Side-chain recognition of a HicB-like antitoxin by an antibody Fv

The target, a HicB-like antitoxin domain-containing protein from Cyanobacteriota (possibly one domain of it), had the sequence: MNYRYSLLIQWSEEDKLYLVTLPEFAQLAMQPCSYGHSYEEAIANAQEAIAGYLEYCQEEGLTPPSPSSVAA

The starting Fv had the sequence: VH: EVQLVQSGAEVKKPGESLKISCKGSGYTGTYVEIGWVRQMPGKGLEWMGIIYIDNSDTRYSPSFQGQVTISADKSITTAYLQWSSLKASDTAMYYCARRPKYFPKLRKFLWGQGTLVTVSS VL: DIVMTQTPLSSPVTLGQPASISCRSSQSLYKLAFRNSLSWLQQRPGQPPRLLIYEASNRASGVPDRFSGSGAGTDFTLKISRVEAEDVGVYYCMQTFQLPFTFGGGTKVEIK

Predicted structure:
Amino acid sequence: MNYRYSLLIQWSEEDKLYLVTLPEFAQLAMQPCSYGHSYEEAIANAQEAIAGYLEYCQEEGLTPPSPSSVAA
Amino acid sequence: EVQLVQSGAEVKKPGESLKISCKGSGYTGTYVEIGWVRQMPGKGLEWMGIIYIDNSDTRYSPSFQGQVTISADKSITTAYLQWSSLKASDTAMYYCARRPKYFPKLRKFLWGQGTLVTVSS
Amino acid sequence: DIVMTQTPLSSPVTLGQPASISCRSSQSLYKLAFRNSLSWLQQRPGQPPRLLIYEASNRASGVPDRFSGSGAGTDFTLKISRVEAEDVGVYYCMQTFQLPFTFGGGTKVEIK
């Protein structure tokens, strides 16, 4: 999927994992909300998390957040 | 609304096969987990295993590995629990439980109504 | 497997009085990504389990505010501030930190 949501990937020394934050979703879901053992896994899991969140929004009649754009 | 509806009660004899079902409704997504739980008469809850509907990945509790088969048909949002040869000790209430695969705040199990399986001579 | 130890096994209580149920896990249930992966379930007589509390302290939808969960890591508590007749049943803690998921042995709450 080609989503436009932001990903923040940070190493957690405590968990020994890359944790993923989806900033646009912070008001609706606790962050971080996904993780991986590598950048590639963390990104793939984050895309699945976005898909699952959008399914939840559809089921509950919620409007999903708009992707952020980069501005000057 | 999201619901889990399990198949009806079963009365079986030792050695017979059985497949019971857990059908979800009120949602169409595949990023969900379906677990199976046994409750023997008068006893507590026991986790049997889980299936991830999106990819059919299945994980069993060690005491149930090789004893049952968990499967799914994601086209109809249904998970199954299956025995090839029932024993009297399989007499129990069987619950399914569903939760979203992701989003910790949303990862809450919703429970089905249960399926009573009675295995006796 | 994570062992969940639940006390007491039985909690007879006078209507309107508080009840407190303890659950201890054999290892921490906390991970920064998923917080405390501990739920509390209620099973009324003849009914399926019902979610009361998830992530140690969050009440599920439709659960009265007399139910509260607390704790972190390995020690968790479910409290009922004023027990009502409808609260009779068996309460389970459940860890969802790692597979296989496991339950406490249950606490029967009944009116004396």

The site included a helical face bearing the acidic residues E48, E55 and E59, together with A49, Y53 and Y56. It extended over L22, F25 and the loop around M30 to the C33–Y35 strand, the strand residues L17 and L19, and an acidic loop containing E14 and D15.

Target residues carry no prefix, whereas H: and L: mark the binder's heavy and light chains, each numbered sequentially. Every mutant was made from the best design up to that point, called the template. All structures were modeled, and the effects on binding are estimates that have not been tested by experiment.

1. H:P100R was predicted to bind far more strongly than the starting Fv. With proline at this CDR-H3 position, the Fv could not be placed reliably on the target, so there were no earlier contacts to compare. The arginine lay against Y56 and formed a salt bridge with E59. Its long, positively charged side chain plausibly suited this aromatic and acidic patch, although removing proline may also have freed the loop backbone. This mutant became the template.

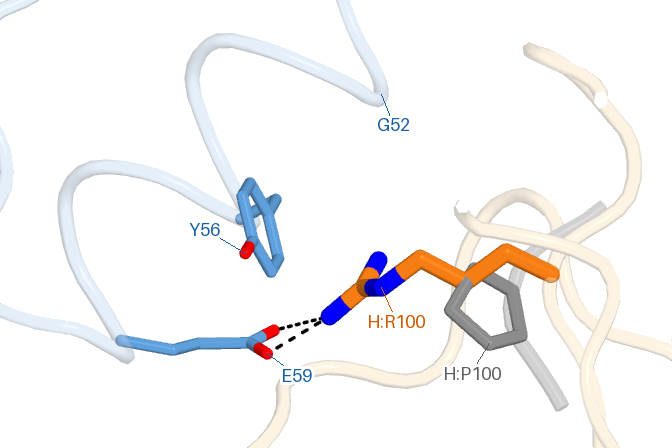
H:P100R is shown with target G52, Y56 and E59, the old side chain in gray, the new one in orange and the target residues in blue. The close-ups each come from a single predicted structure, whose polar contacts are dashed; the text follows the consensus of the predictions, so the two can differ.

2. H:Y27F/L:A33M, compared with the template, was predicted to reduce affinity. In CDR-H1, tyrosine had rested against E59, which phenylalanine only grazed, although H:T28 gained a backbone hydrogen bond to that glutamate. In CDR-L1, methionine kept alanine's backbone hydrogen bond to D15 and its contact with Y35, and also reached L19, P32, C33 and S34. The wider contact did not explain the decline, and neither replacement could be blamed alone. The template was retained.

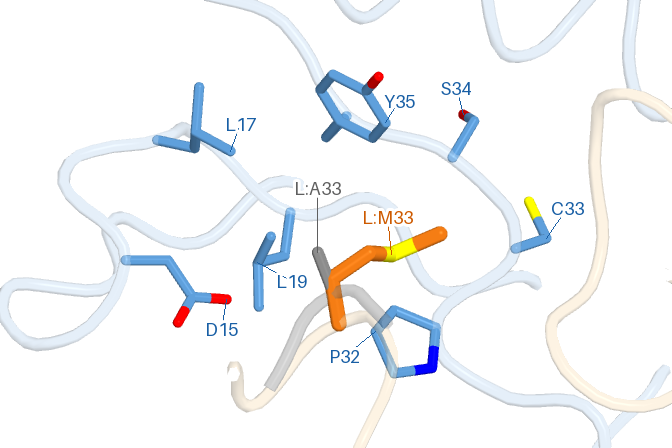
L:A33M is shown with target D15, L17, L19 and P32 through Y35.

3. L:L32S/L:A33V made for a worse predicted binder. Serine gave up leucine's contact with L19 and added a hydrogen bond to D15, while valine touched L19 and P32 as well as Y35. Both positions kept their backbone bonds to D15, but H:T30 lost its hydrogen bond to E55. As in the preceding mutant, a larger residue at L:33 accompanied a decline, suggesting limited room there without isolating the cause. Neither replacement was kept.

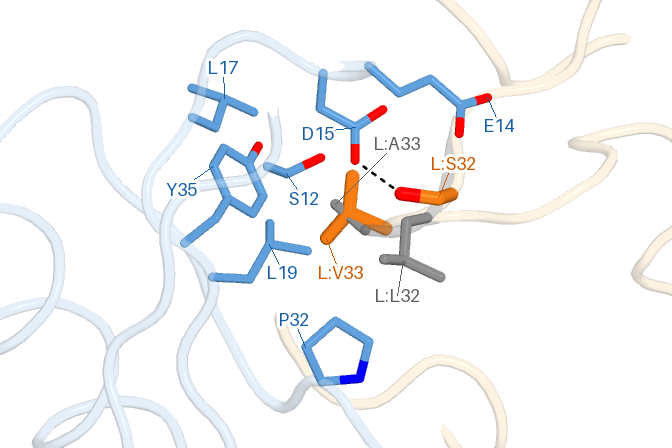
L:L32S/L:A33V is shown with target residues including D15, L19, P32 and Y35.

4. The modeled effect of H:Y27N/H:F103G was to weaken binding greatly. H:F103 had nestled among L22, F25, M30, C33, A49 and Y53, with its backbone hydrogen-bonded to that of C33. Glycine kept only a glancing contact with Y53, and the neighboring H:Y102 no longer packed against S34 and N45. Asparagine at H:27 made no lasting contact with the target. Emptying the hydrophobic pocket was probably the larger cost, though the replacements were not tested separately. The template stood.

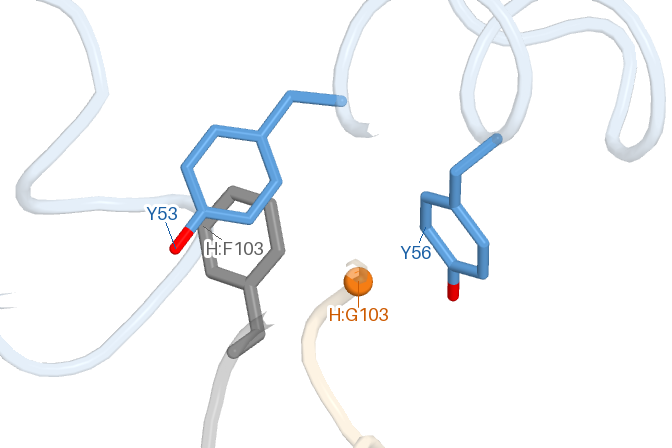
H:F103G is shown with target Y53 and Y56, with the old binder superimposed on the new pose.

5. H:T30H/L:K31S gave stronger predicted binding than the template. Histidine hydrogen-bonded to E55, as threonine had. At L:31, lysine had merely leaned on D15, whereas serine hydrogen-bonded to it and touched E14. L:L32 left L19 and gained a backbone bond to E14, L:A33 settled against D15, and H:P104 met Q31. A short hydroxyl side chain may have fitted the acidic loop better than a long cation, though the histidine could also have contributed. Both replacements entered the template.

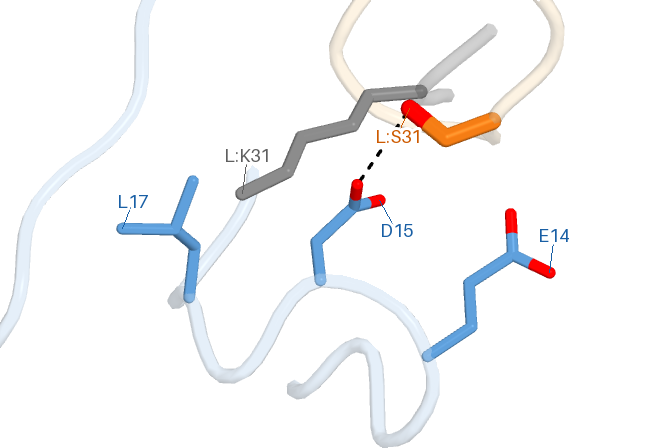
L:K31S is shown with target E14, D15 and L17.

6. L:F34M was predicted to preserve the template's affinity. Methionine lay against Y35 as phenylalanine had, suggesting that this contact needed a nonpolar group but not necessarily a ring. Elsewhere, H:H30 gained packing against E55 and H:D54 was no longer close to the like-charged E48, without evident net benefit. Phenylalanine was retained.

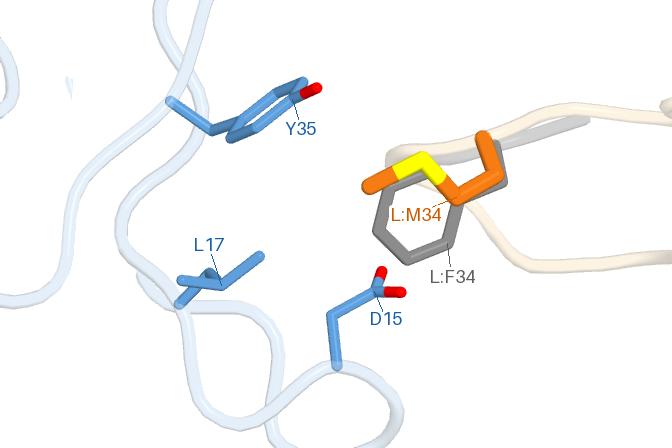
L:F34M is shown with target D15, L17 and Y35.

7. H:L106H/L:L32I made for a worse binder in the models. Histidine kept leucine's contacts with Y53 and Y56 and added M30. Isoleucine at L:32 kept the backbone bond to E14, lost that to D15, and touched L19, as L:A33 now did too. A more polar group against the tyrosines, or a β-branched residue beside the acidic loop, could each have been responsible. The template was unchanged.

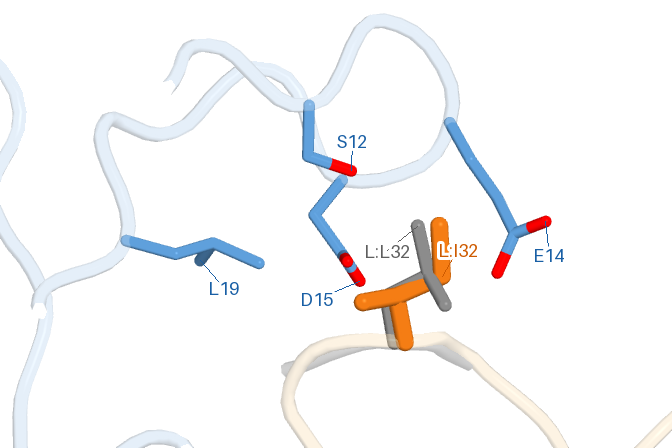
L:L32I is shown with target S12, E14, D15 and L19.

8. The predicted effect of H:D54R was to strengthen binding. This CDR-H2 aspartate had held a negative charge close to E48, whereas arginine lay along the glutamate and formed a salt bridge with it. H:H30 and H:Y31 gained backbone hydrogen bonds to E55 and the framework residue H:V2 reached E59, while H:F103 and H:K105 lost touch with M30. Turning repulsion into attraction was the likeliest source of the gain. The replacement was carried forward.

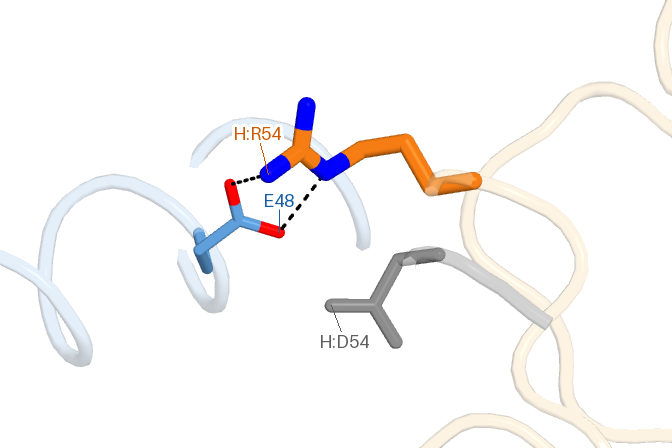
H:D54R is shown with target E48.

9. L:L32D was equivalent to the template in predicted binding. Aspartate kept the backbone bond to D15, lost that to E14, and formed a hydrogen bond with S12. It also brought its charge near both E14 and D15, so the new bond may have offset some repulsion. Leucine stayed in the template.

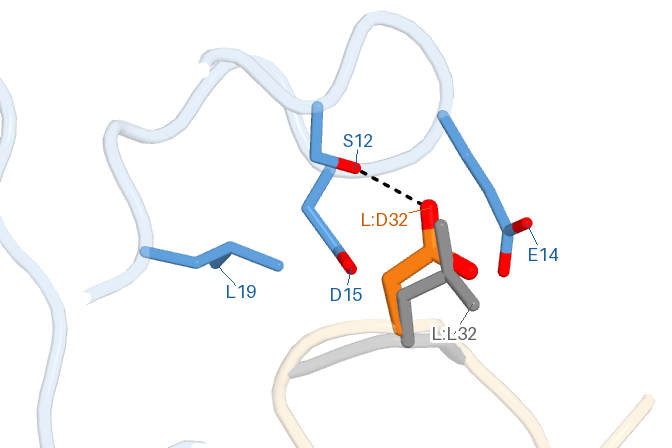
L:L32D is shown with target S12, E14, D15 and L19.

10. L:L32N/L:N58L was expected to leave affinity about level with the template's. Asparagine at L:32 preserved the backbone bonds to E14 and D15, again suggesting that the leucine side chain was dispensable. In CDR-L2, leucine at L:58 made fuller contact with M30, which asparagine had only brushed, while L:R35 lost its hydrogen bond to the Q31 backbone. The pair was not adopted.

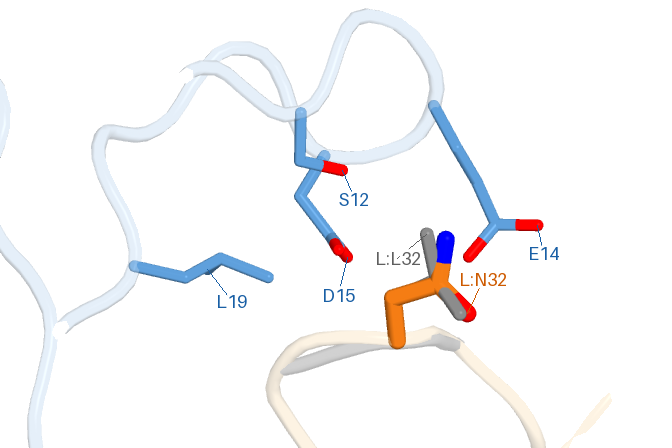
L:L32N is shown with target S12, E14, D15 and L19.

11. H:Y31K/L:L32I made for a poorer predicted binder. Lysine retained tyrosine's contacts with E48, A51, G52 and E55 and added a salt bridge to E55. Isoleucine lay against E14, D15 and L19 but lacked the backbone bond to E14. The bond from L:S31 to D15 also disappeared, as did the contacts of H:F103 with A29 and H:P104 with M30. Both mutants containing L:L32I had thus lost hydrogen bonding at the acidic loop, which cast suspicion on isoleucine without clearing lysine. The template was kept.

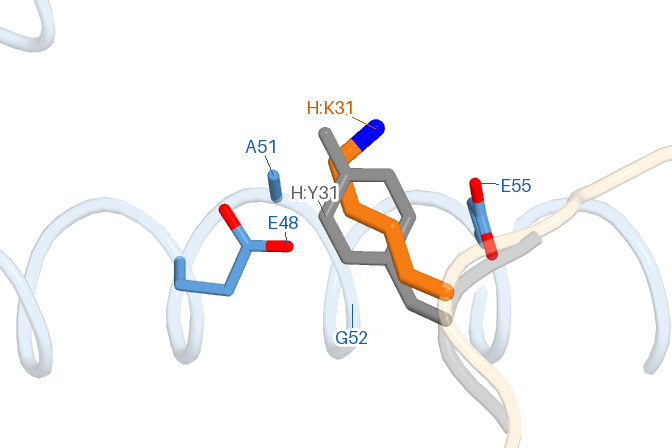
H:Y31K is shown with target E48, A51, G52 and E55.

12. The computed effect of H:H30N was to leave binding essentially as it was. Asparagine made the same backbone hydrogen bond to E55 as histidine, and such a bond presumably depended little on the side chain. Histidine remained.

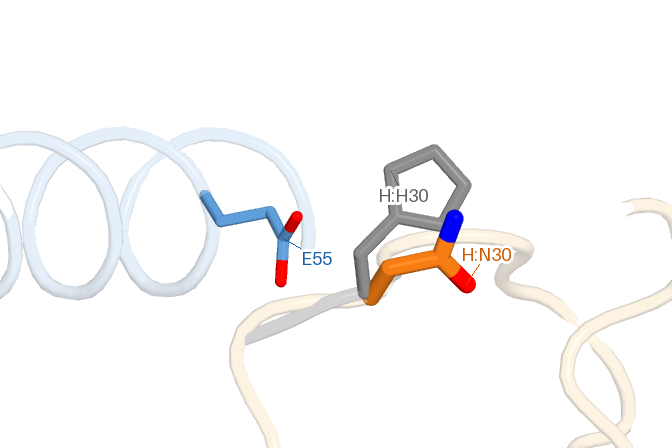
H:H30N is shown with target E55.

13. H:Y102W roughly matched the template in predicted binding. Tyrosine had covered S34, N45, E48 and A49 and hydrogen-bonded to N45. Tryptophan lost that bond but covered the same residues along with C33 and Y35, and L:A33 also came against Y35. The broader ring may have compensated for the missing hydroxyl. Tyrosine was retained.

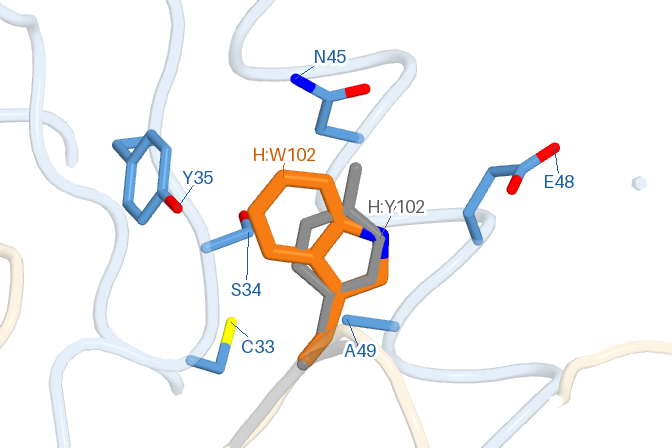
H:Y102W is shown with target C33, S34, Y35, N45, E48 and A49.

14. H:F103W/H:L106K, compared with the template, was predicted to reduce affinity sharply. Tryptophan still occupied the pocket and kept the backbone pairing with C33, exchanging contact with A29 for M30 and adding a hydrogen bond to the A49 backbone. Lysine lost leucine's contact with Y53, lay against M30 and Y56, and hydrogen-bonded to the latter. H:H30 and H:Y31 lost their backbone bonds to E55, and H:V2 left E59. An oversized ring or a charge on a largely nonpolar surface may have outweighed the new bonds, but the two could not be distinguished. Neither replacement was kept.

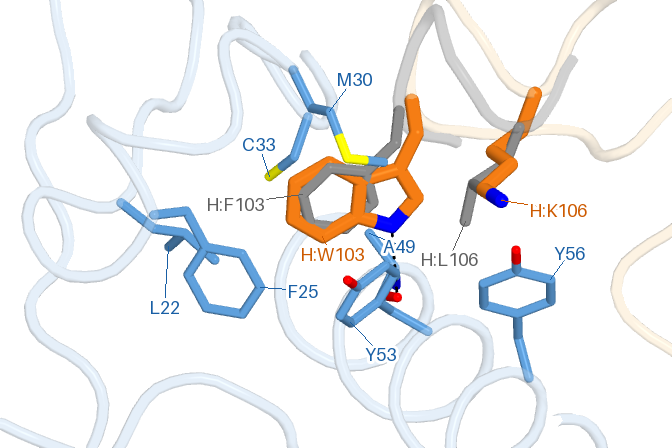
H:F103W/H:L106K is shown with target L22, F25, M30, C33, A49, Y53 and Y56.

15. L:A33V, on its own, made for a worse predicted binder. Valine preserved alanine's interactions with D15 and added L19 and Y35. Around it, L:L32 touched L19 but lost its backbone bond to E14, L:F34 left L17, and L:R35 left M30. The extra bulk appeared to unsettle the rest of CDR-L1, in keeping with both earlier mutants that enlarged this residue. Alanine stayed.

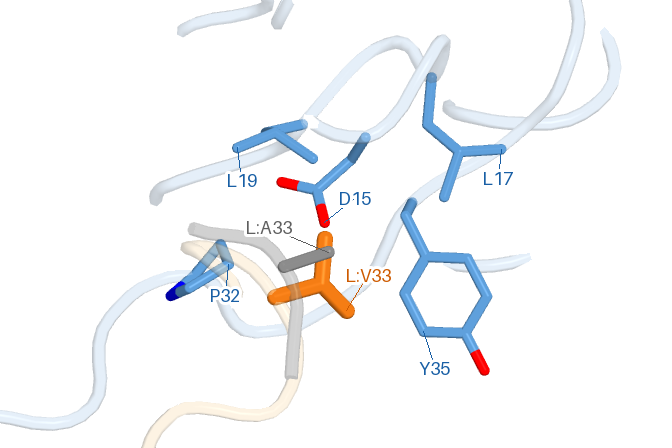
L:A33V is shown with target D15, L17, L19, P32 and Y35.

16. The modeled effect of H:Y102Q was to weaken binding. Of tyrosine's contacts, glutamine kept only A49. Although H:Y52 gained packing against E48, H:F103 lost its backbone pairing with C33 and L:E55 parted from M30. Since tryptophan had been tolerated, an aromatic ring here probably served to span helix and strand and to steady the adjoining backbone. The template was retained.

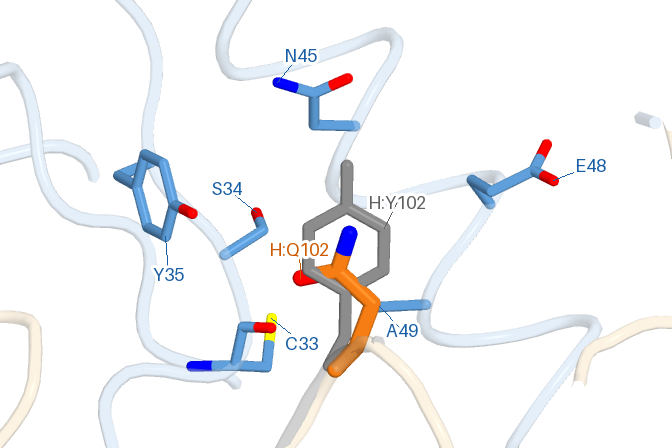
H:Y102Q is shown with target C33, S34, Y35, N45, E48 and A49.

The best design overall was mutant 8, which carried H:T30H/H:D54R/H:P100R/L:K31S and was predicted to bind far better than the starting Fv, with a confidently modeled interface. Its sequence was: VH: EVQLVQSGAEVKKPGESLKISCKGSGYTGHYVEIGWVRQMPGKGLEWMGIIYIRNSDTRYSPSFQGQVTISADKSITTAYLQWSSLKASDTAMYYCARRRKYFPKLRKFLWGQGTLVTVSS VL: DIVMTQTPLSSPVTLGQPASISCRSSQSLYSLAFRNSLSWLQQRPGQPPRLLIYEASNRASGVPDRFSGSGAGTDFTLKISRVEAEDVGVYYCMQTFQLPFTFGGGTKVEIK

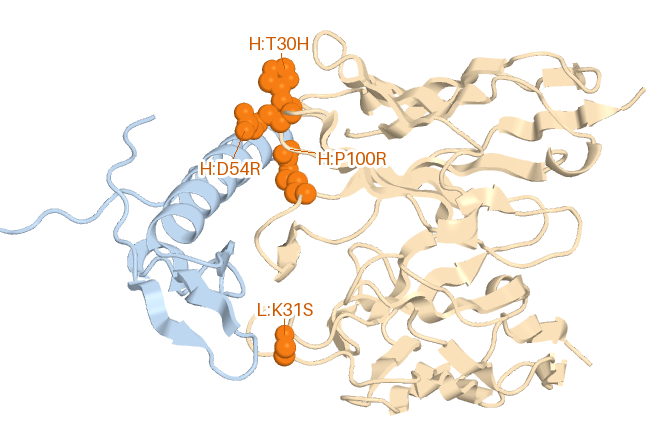
The whole final complex is shown with the target in pale blue, the binder in pale orange and the side chains that differ from the start as orange spheres.

Along the target's acidic helix, the predictions favored arginine at H:100, which bridged to E55 and E59 in the final model, and at H:54, opposite E48. H:R98 also paired with E59, though it was never varied. Between helix and strand, they favored phenylalanine at H:103, flanked by tyrosine or tryptophan at H:102 and by leucine at H:106 against Y53 and Y56. The evidence for H:103 and H:106 came only from double mutants. At the E14–D15 loop, they favored a close, hydrogen-bonded fit, with alanine at L:33 and serine at L:31, the latter introduced only alongside H:T30H. There was latitude for asparagine at H:30, aspartate or asparagine at L:32, and methionine at L:34.

The predictions argued against proline at H:100, an acid facing E48, added bulk at L:33 and loss of the ring at H:102. Less directly, they disfavored shrinking or enlarging H:103, polar residues at H:106 and isoleucine at L:32. Extra contacts made by one side chain were a poor guide to predicted affinity when they came at the expense of backbone hydrogen bonds elsewhere.